The starting design is a 75-residue minibinder that sets its first helix and third strand against strands and loops of the aspartate/glutamate leucyltransferase from Saccharophagus degradans. All structures and outcomes here are computed predictions, not measurements.

Target sequence: MTDLNELKLFATTPHPCSYLDDRDATTVFIDPEVSVDQNLYSQLTNYGFRRSGKHIYRPACKTCQACIPIRVDVETFTPNRSQQRCLRKNKDLTVTVVSTIDTDEHYTLYAKYIERRHSDGDMYPPKRDEYRSFLSAQWGVTKYLEFRNSENSLIGVAVADQLKNGISAVYTFFDPNEQKRSLGVYAVLAQIEWAQKQSNRYVYLGYWIKECQKMSYKTLYKPFELFINNQWLTFI

Starting design: MTKYRQKIRKTLRGAIEALDEKPENLGFRFQIKDGITRIYVYNKDGDLYVIIVFPLESPEDQNVDFDEVLSDDLL

The binder's third strand pairs with the end of the target chain, Y49 and I51 making backbone hydrogen bonds with target I236 and T234. Binder L48 and I51 rest against target I236, while V50, I52 and F54 meet target F235, L233 and Q231, respectively. On the binder's helix, K10 and T11 engage target N229, and A18 lies on target F235. Binder E17 and L19 add backbone hydrogen bonds to target K210. Each mutant is made from, and compared with, the best design so far, called the working design.

## Mutant 1: K7T+I52V

The predicted interaction of the K7T+I52V mutant loses strength against the starting design. Binder K7 only grazes target N229 and Q231, whereas T7 makes a backbone hydrogen bond to N229. Binder V52 still meets target L233, but with one carbon fewer. Thinner packing may explain the loss, although the mutations are not separated, and neither is kept.

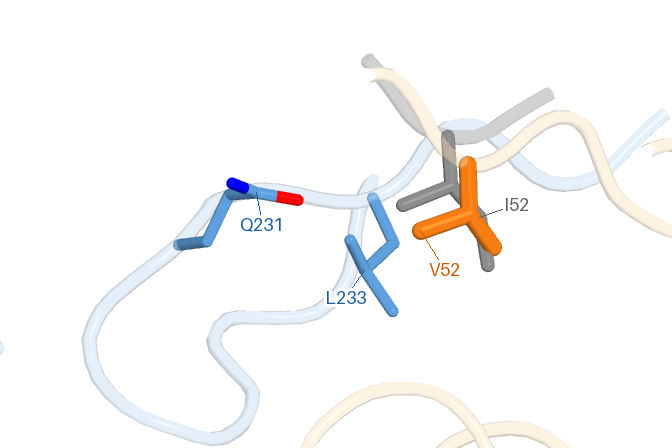
Binder I52V beside target Q231 and L233, with the old side chain in gray, the new one in orange and target residues in blue. In every panel, a dashed line is a polar contact in that particular model; a bond that most other predictions lack is treated as absent in the text.

## Mutant 2: K7N+A15I

With K7N+A15I, the binder's modelled hold on the target loosens greatly. Binder A15 sits at the fringe of target I228, L233 and F235, and K7 makes only faint contact. The mutant cannot be placed reliably, so its contacts are unknown. A branched isoleucine may fit poorly here, but the asparagine could also be responsible.

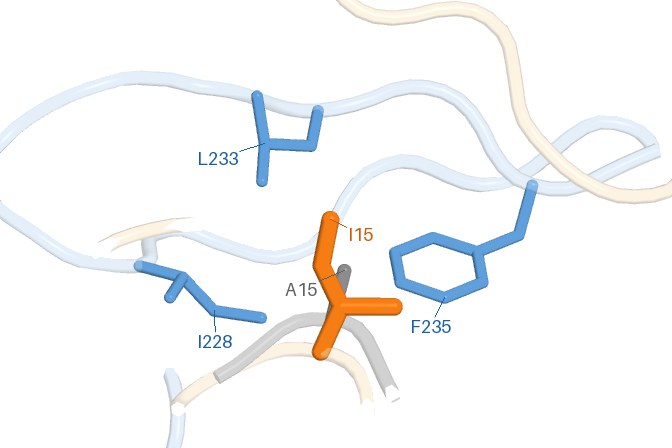
Binder A15I with target I228, L233 and F235.

## Mutant 3: T11D+E17R

Carrying T11D+E17R, the binder is predicted to be severely impaired in binding. Binder T11 normally hydrogen-bonds to target N229 and touches target L233, while E17 has a backbone hydrogen bond to target K210. No dependable pose emerges for the mutant. A charged aspartate beside the target's leucine is one plausible cost, though the charge reversal at binder position 17 may also matter.

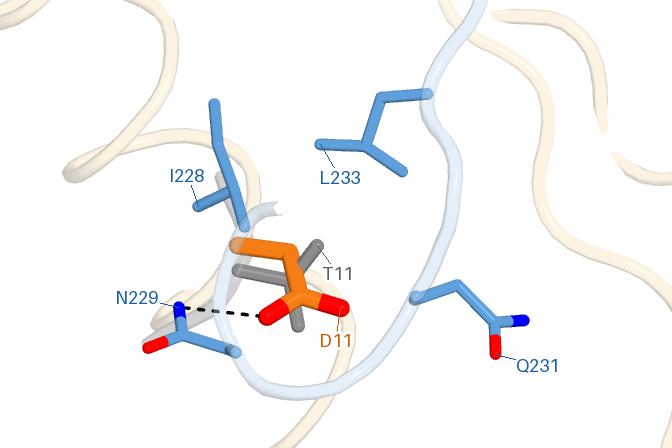
Binder T11D with target I228, N229, Q231 and L233.

## Mutant 4: A18Q+V53H

The A18Q+V53H mutant's computed affinity probably stays level with the working design. Binder Q18 reaches beyond target F235 to I68, W208 and L226, and binder D20 gains a salt bridge with target K210. Binder H53, however, lacks the valine's backbone hydrogen bond to target Q231. Gains and losses may cancel, or a polar amide may profit little from such hydrophobic neighbours. The starting design stays.

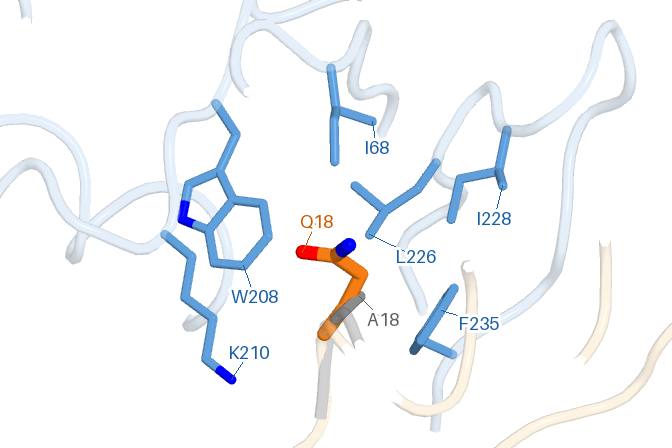
Binder A18Q among target I68, W208, L226 and F235.

## Mutant 5: I51Y+F54N

For this binder, I51Y+F54N is predicted to hinder binding greatly. Binder I51 pairs with target T234 and lies against I236, and binder F54 covers target Q231; the mutant has no trustworthy placement. A bulky ring at one site, a small polar group at the other, or both may disturb the strand pairing.

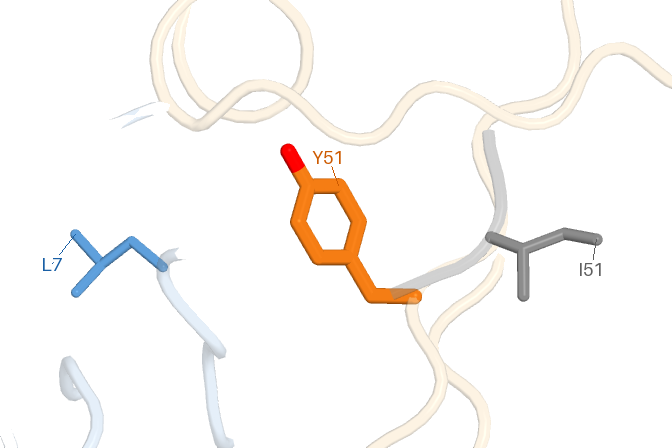
Binder I51Y near target L7, with the old binder laid onto the new pose.

## Mutant 6: Y49I

Following Y49I, the target is expected to be bound better than by the working design. Both tyrosine and isoleucine make the same backbone hydrogen bond with target I236, so the contacts do not explain the gain. Isoleucine favors strand conformations and may steady the pairing. Y49I is carried forward.

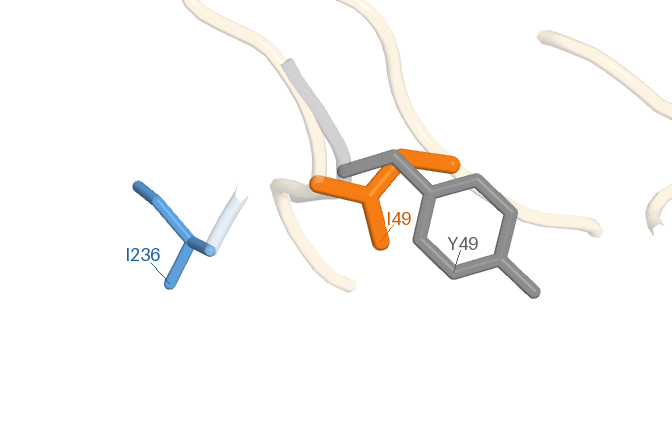
Binder Y49I beside target I236.

## Mutant 7: I51L

The modelled interaction of the I51L mutant keeps about the strength of the working design. Leucine preserves the backbone pairing with target T234 but gives up packing against target I236. Elsewhere, binder K7 gains a backbone hydrogen bond to target N229, and binder T11 loses contact with target Q231. The exchange appears tolerated, but I51 is retained.

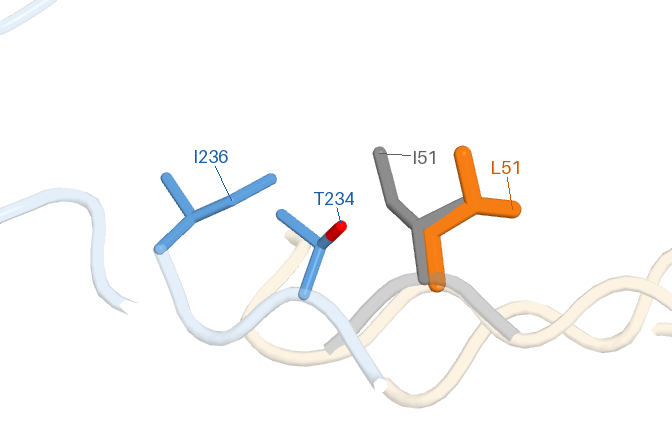
Binder I51L with target T234 and I236.

## Mutant 8: G14R

With G14R, the binder's predicted hold is essentially unchanged. Glycine scarcely reaches target I228, whereas arginine lies against target I228 and Q65 and hydrogen-bonds to the Q65 backbone. Meanwhile, binder T11, V53 and F54 all lose contacts with target Q231, which may offset the gain. The mutation is not kept.

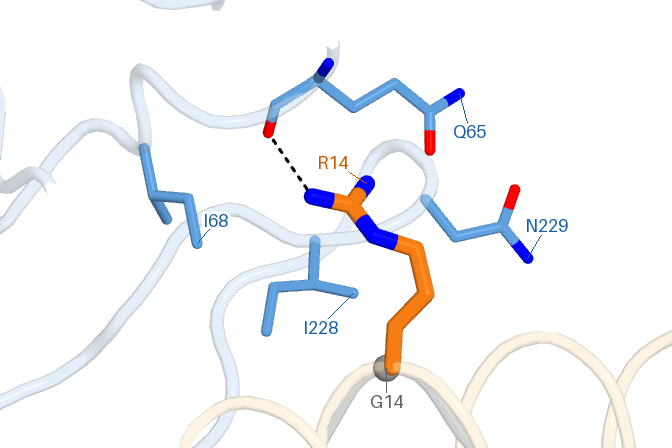
Binder G14R with target Q65, I68, I228 and N229.

## Mutant 9: A15M+A18V

Carrying A15M+A18V, the binder is improved in predicted binding. Binder M15 settles against target L233, which alanine only brushed. Binder A18 touches target W208 and F235 in the working design, and valine extends this to L226 and I228. Binder K7 gains a backbone hydrogen bond to target N229 and binder D20 a salt bridge with target K210, while V53 loses its bond to target Q231. Fuller coverage of the hydrophobic patch is the likely reason, though neither mutation can be credited alone. Both join the working design.

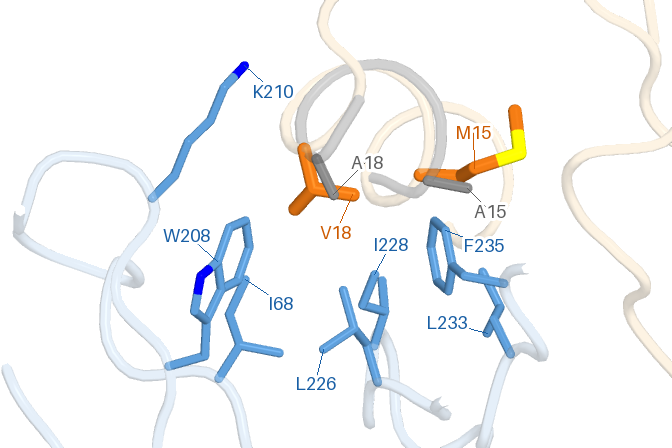
Binder A15M+A18V with target W208, L226, I228, L233 and F235.

## Mutant 10: K10D

The K10D mutant's computed affinity probably remains level with the working design. Lysine leans on target N229, and the shorter aspartate hardly reaches it. Neither that contact nor the positive charge seems to contribute much. Binder K10 stays.

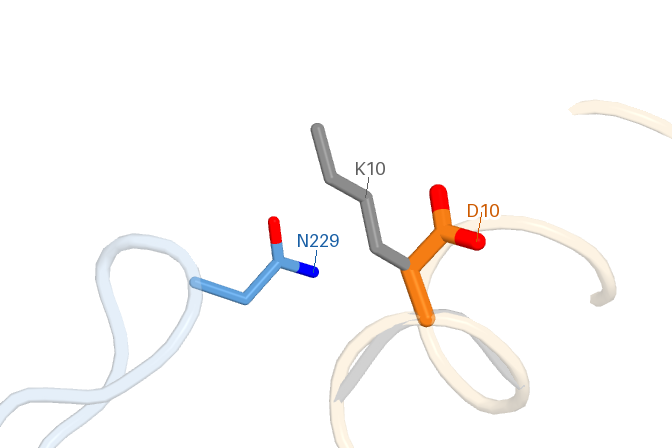
Binder K10D beside target N229.

## Mutant 11: K10L+V50Y

For this binder, K10L+V50Y sharply hinders modelled binding. Binder K10 and V50 originally meet target N229 and F235, respectively, but the mutant's pose is too uncertain to read. Since binder position 10 tolerates aspartate, crowding by the tyrosine is the likelier cause, although it is not tested alone.

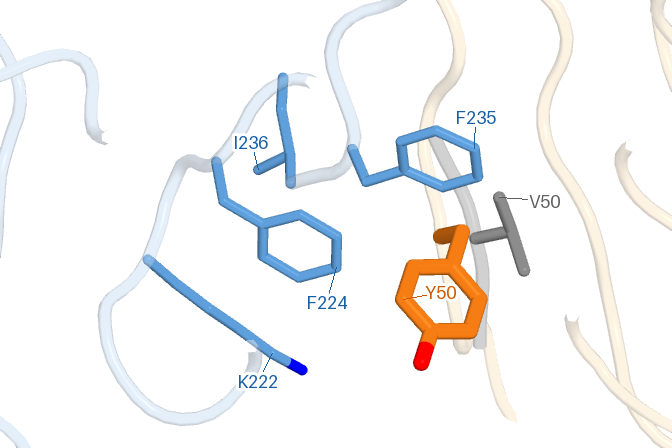
Binder V50Y with target K222, F224, F235 and I236, the old binder laid onto the new pose.

## Mutant 12: K10R+G14Y

Following K10R+G14Y, the target is expected to be bound worse than by the working design. Binder R10 keeps the contact with target N229, and Y14 spreads over target I228 and N229. Binder V53 regains its bond to target Q231, but K7 loses its bond to target N229, and V18 parts from target L226 and I228. The ring may gain its contacts at the expense of more useful packing by binder V18.

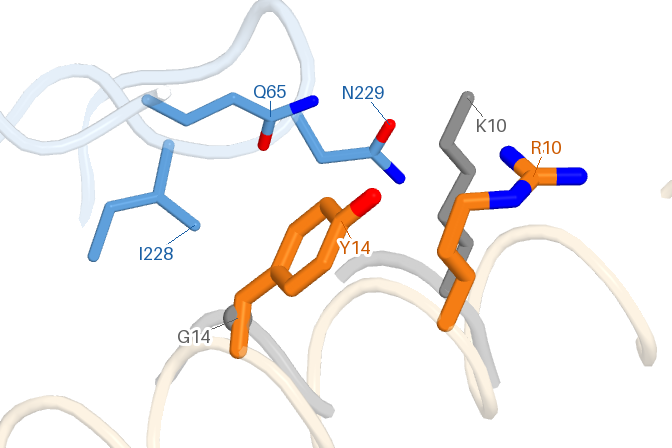
Binder K10R+G14Y with target Q65, I228 and N229.

## Mutant 13: T11H+V18L

The predicted interaction of the T11H+V18L mutant is far weaker than that of the working design. Binder T11 links target N229 and L233, and V18 nestles among target W208, L226, I228 and F235. The mutant yields no reliable arrangement. Either new side chain may be the wrong shape; length alone is a doubtful explanation at binder position 18, where glutamine is accommodated in an earlier mutant.

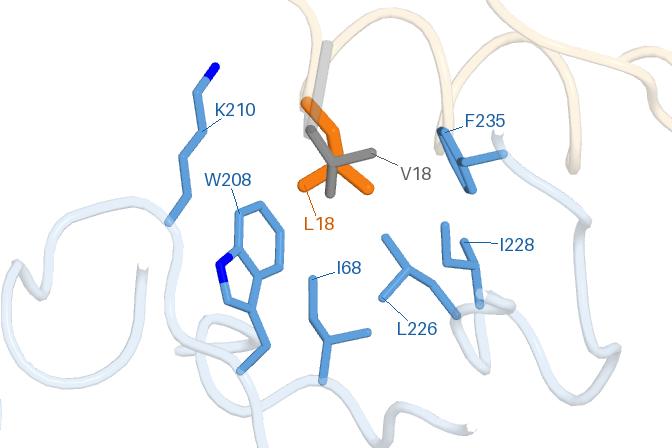
Binder V18L among target W208, L226, I228 and F235.

## Mutant 14: R9K+R29E

With R9K+R29E, the binder's computed hold is about the same. Binder position 9, in the first helix, and position 29, in the first strand, make no lasting target contact before or after mutation, which fits the neutral result. Neither mutation is kept.

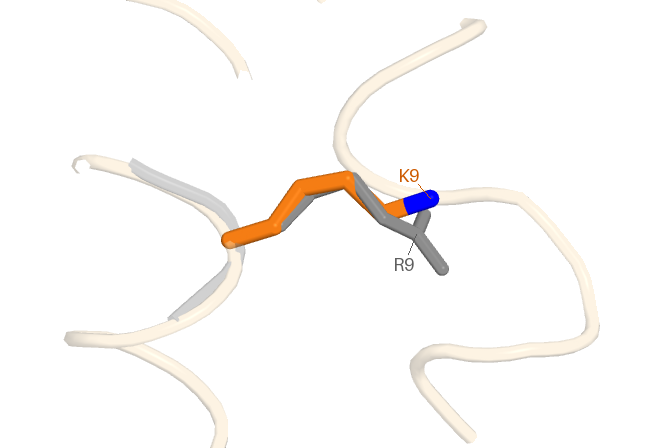
Binder R9K, with no target residue close enough to be drawn.

## Mutant 15: T11Q+I51M

Carrying T11Q+I51M, the binder is impaired in predicted binding. Binder Q11 keeps the threonine's partners and adds hydrogen bonds to target Q231 and the I228 backbone. Binder M51 still pairs with target T234 but no longer rests on I236. Elsewhere in the binder, K10 and V53 gain backbone hydrogen bonds to the target, while K7 loses its own, D20 loses its salt bridge and F54 leaves target Q231. The added hydrogen bonds apparently fail to repay these losses.

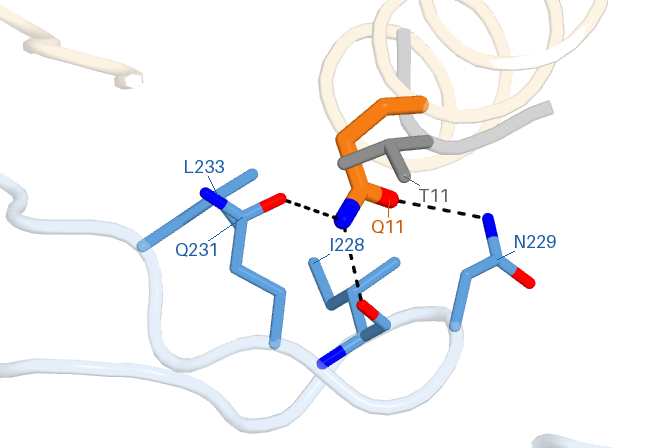
Binder T11Q with target I228, N229, Q231 and L233.

## Mutant 16: V53N+F54I

The V53N+F54I mutant's modelled affinity probably rises slightly above the working design. Binder N53, like the valine, only skims target Q231, and I54 takes over the phenylalanine's packing against that residue. The contacts do not account for the small gain. Both mutations are carried forward.

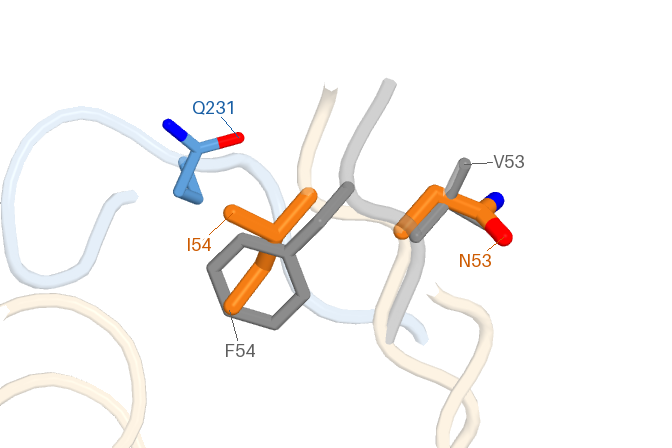
Binder V53N+F54I beside target Q231.

## The final design and the target's preferences

The best design overall carries A15M+A18V+Y49I+V53N+F54I. It is predicted to bind far better than the starting design, with a confidently modelled interface.

Final design: MTKYRQKIRKTLRGMIEVLDEKPENLGFRFQIKDGITRIYVYNKDGDLIVIINIPLESPEDQNVDFDEVLSDDLL

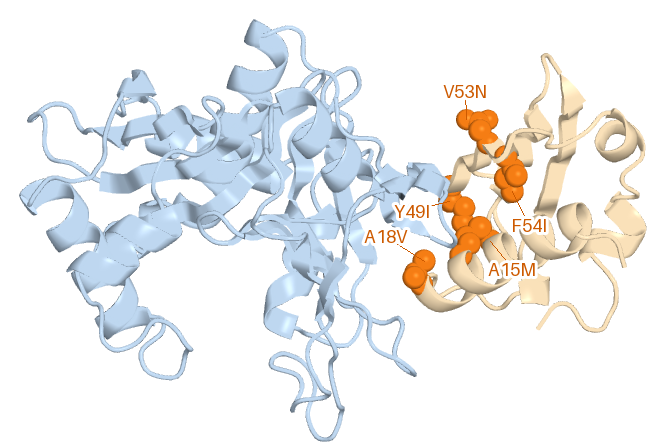
The final complex, with the target in pale blue, the binder in pale orange and side chains that differ from the start as orange spheres.

The predictions favor a binder that pairs a strand with target T234 and I236 and covers the hydrophobic patch of target W208, L226, I228, L233 and F235. On the binder's strand, they favor branched aliphatic residues: I49, V50, I51 and I52, with leucine tolerated at 51 and a slight preference for N53 together with I54. On the helix, they favor M15 with V18 over the patch, and a small polar T11 between target N229 and L233. Binder E17 and L19 hold target K210 through backbone hydrogen bonds, joined by an acidic D20. Binder positions 9, 10 and 29 appear more permissive.

The predictions argue against tyrosine at binder positions 14, 50 and 51, replacement of T11, isoleucine at 15, leucine at 18 and a shorter side chain at 52. Each of these cautions comes from a double mutant, so individual blame remains uncertain. Additional contacts alone are not enough: mutants that add them while giving up existing packing are predicted to bind no better.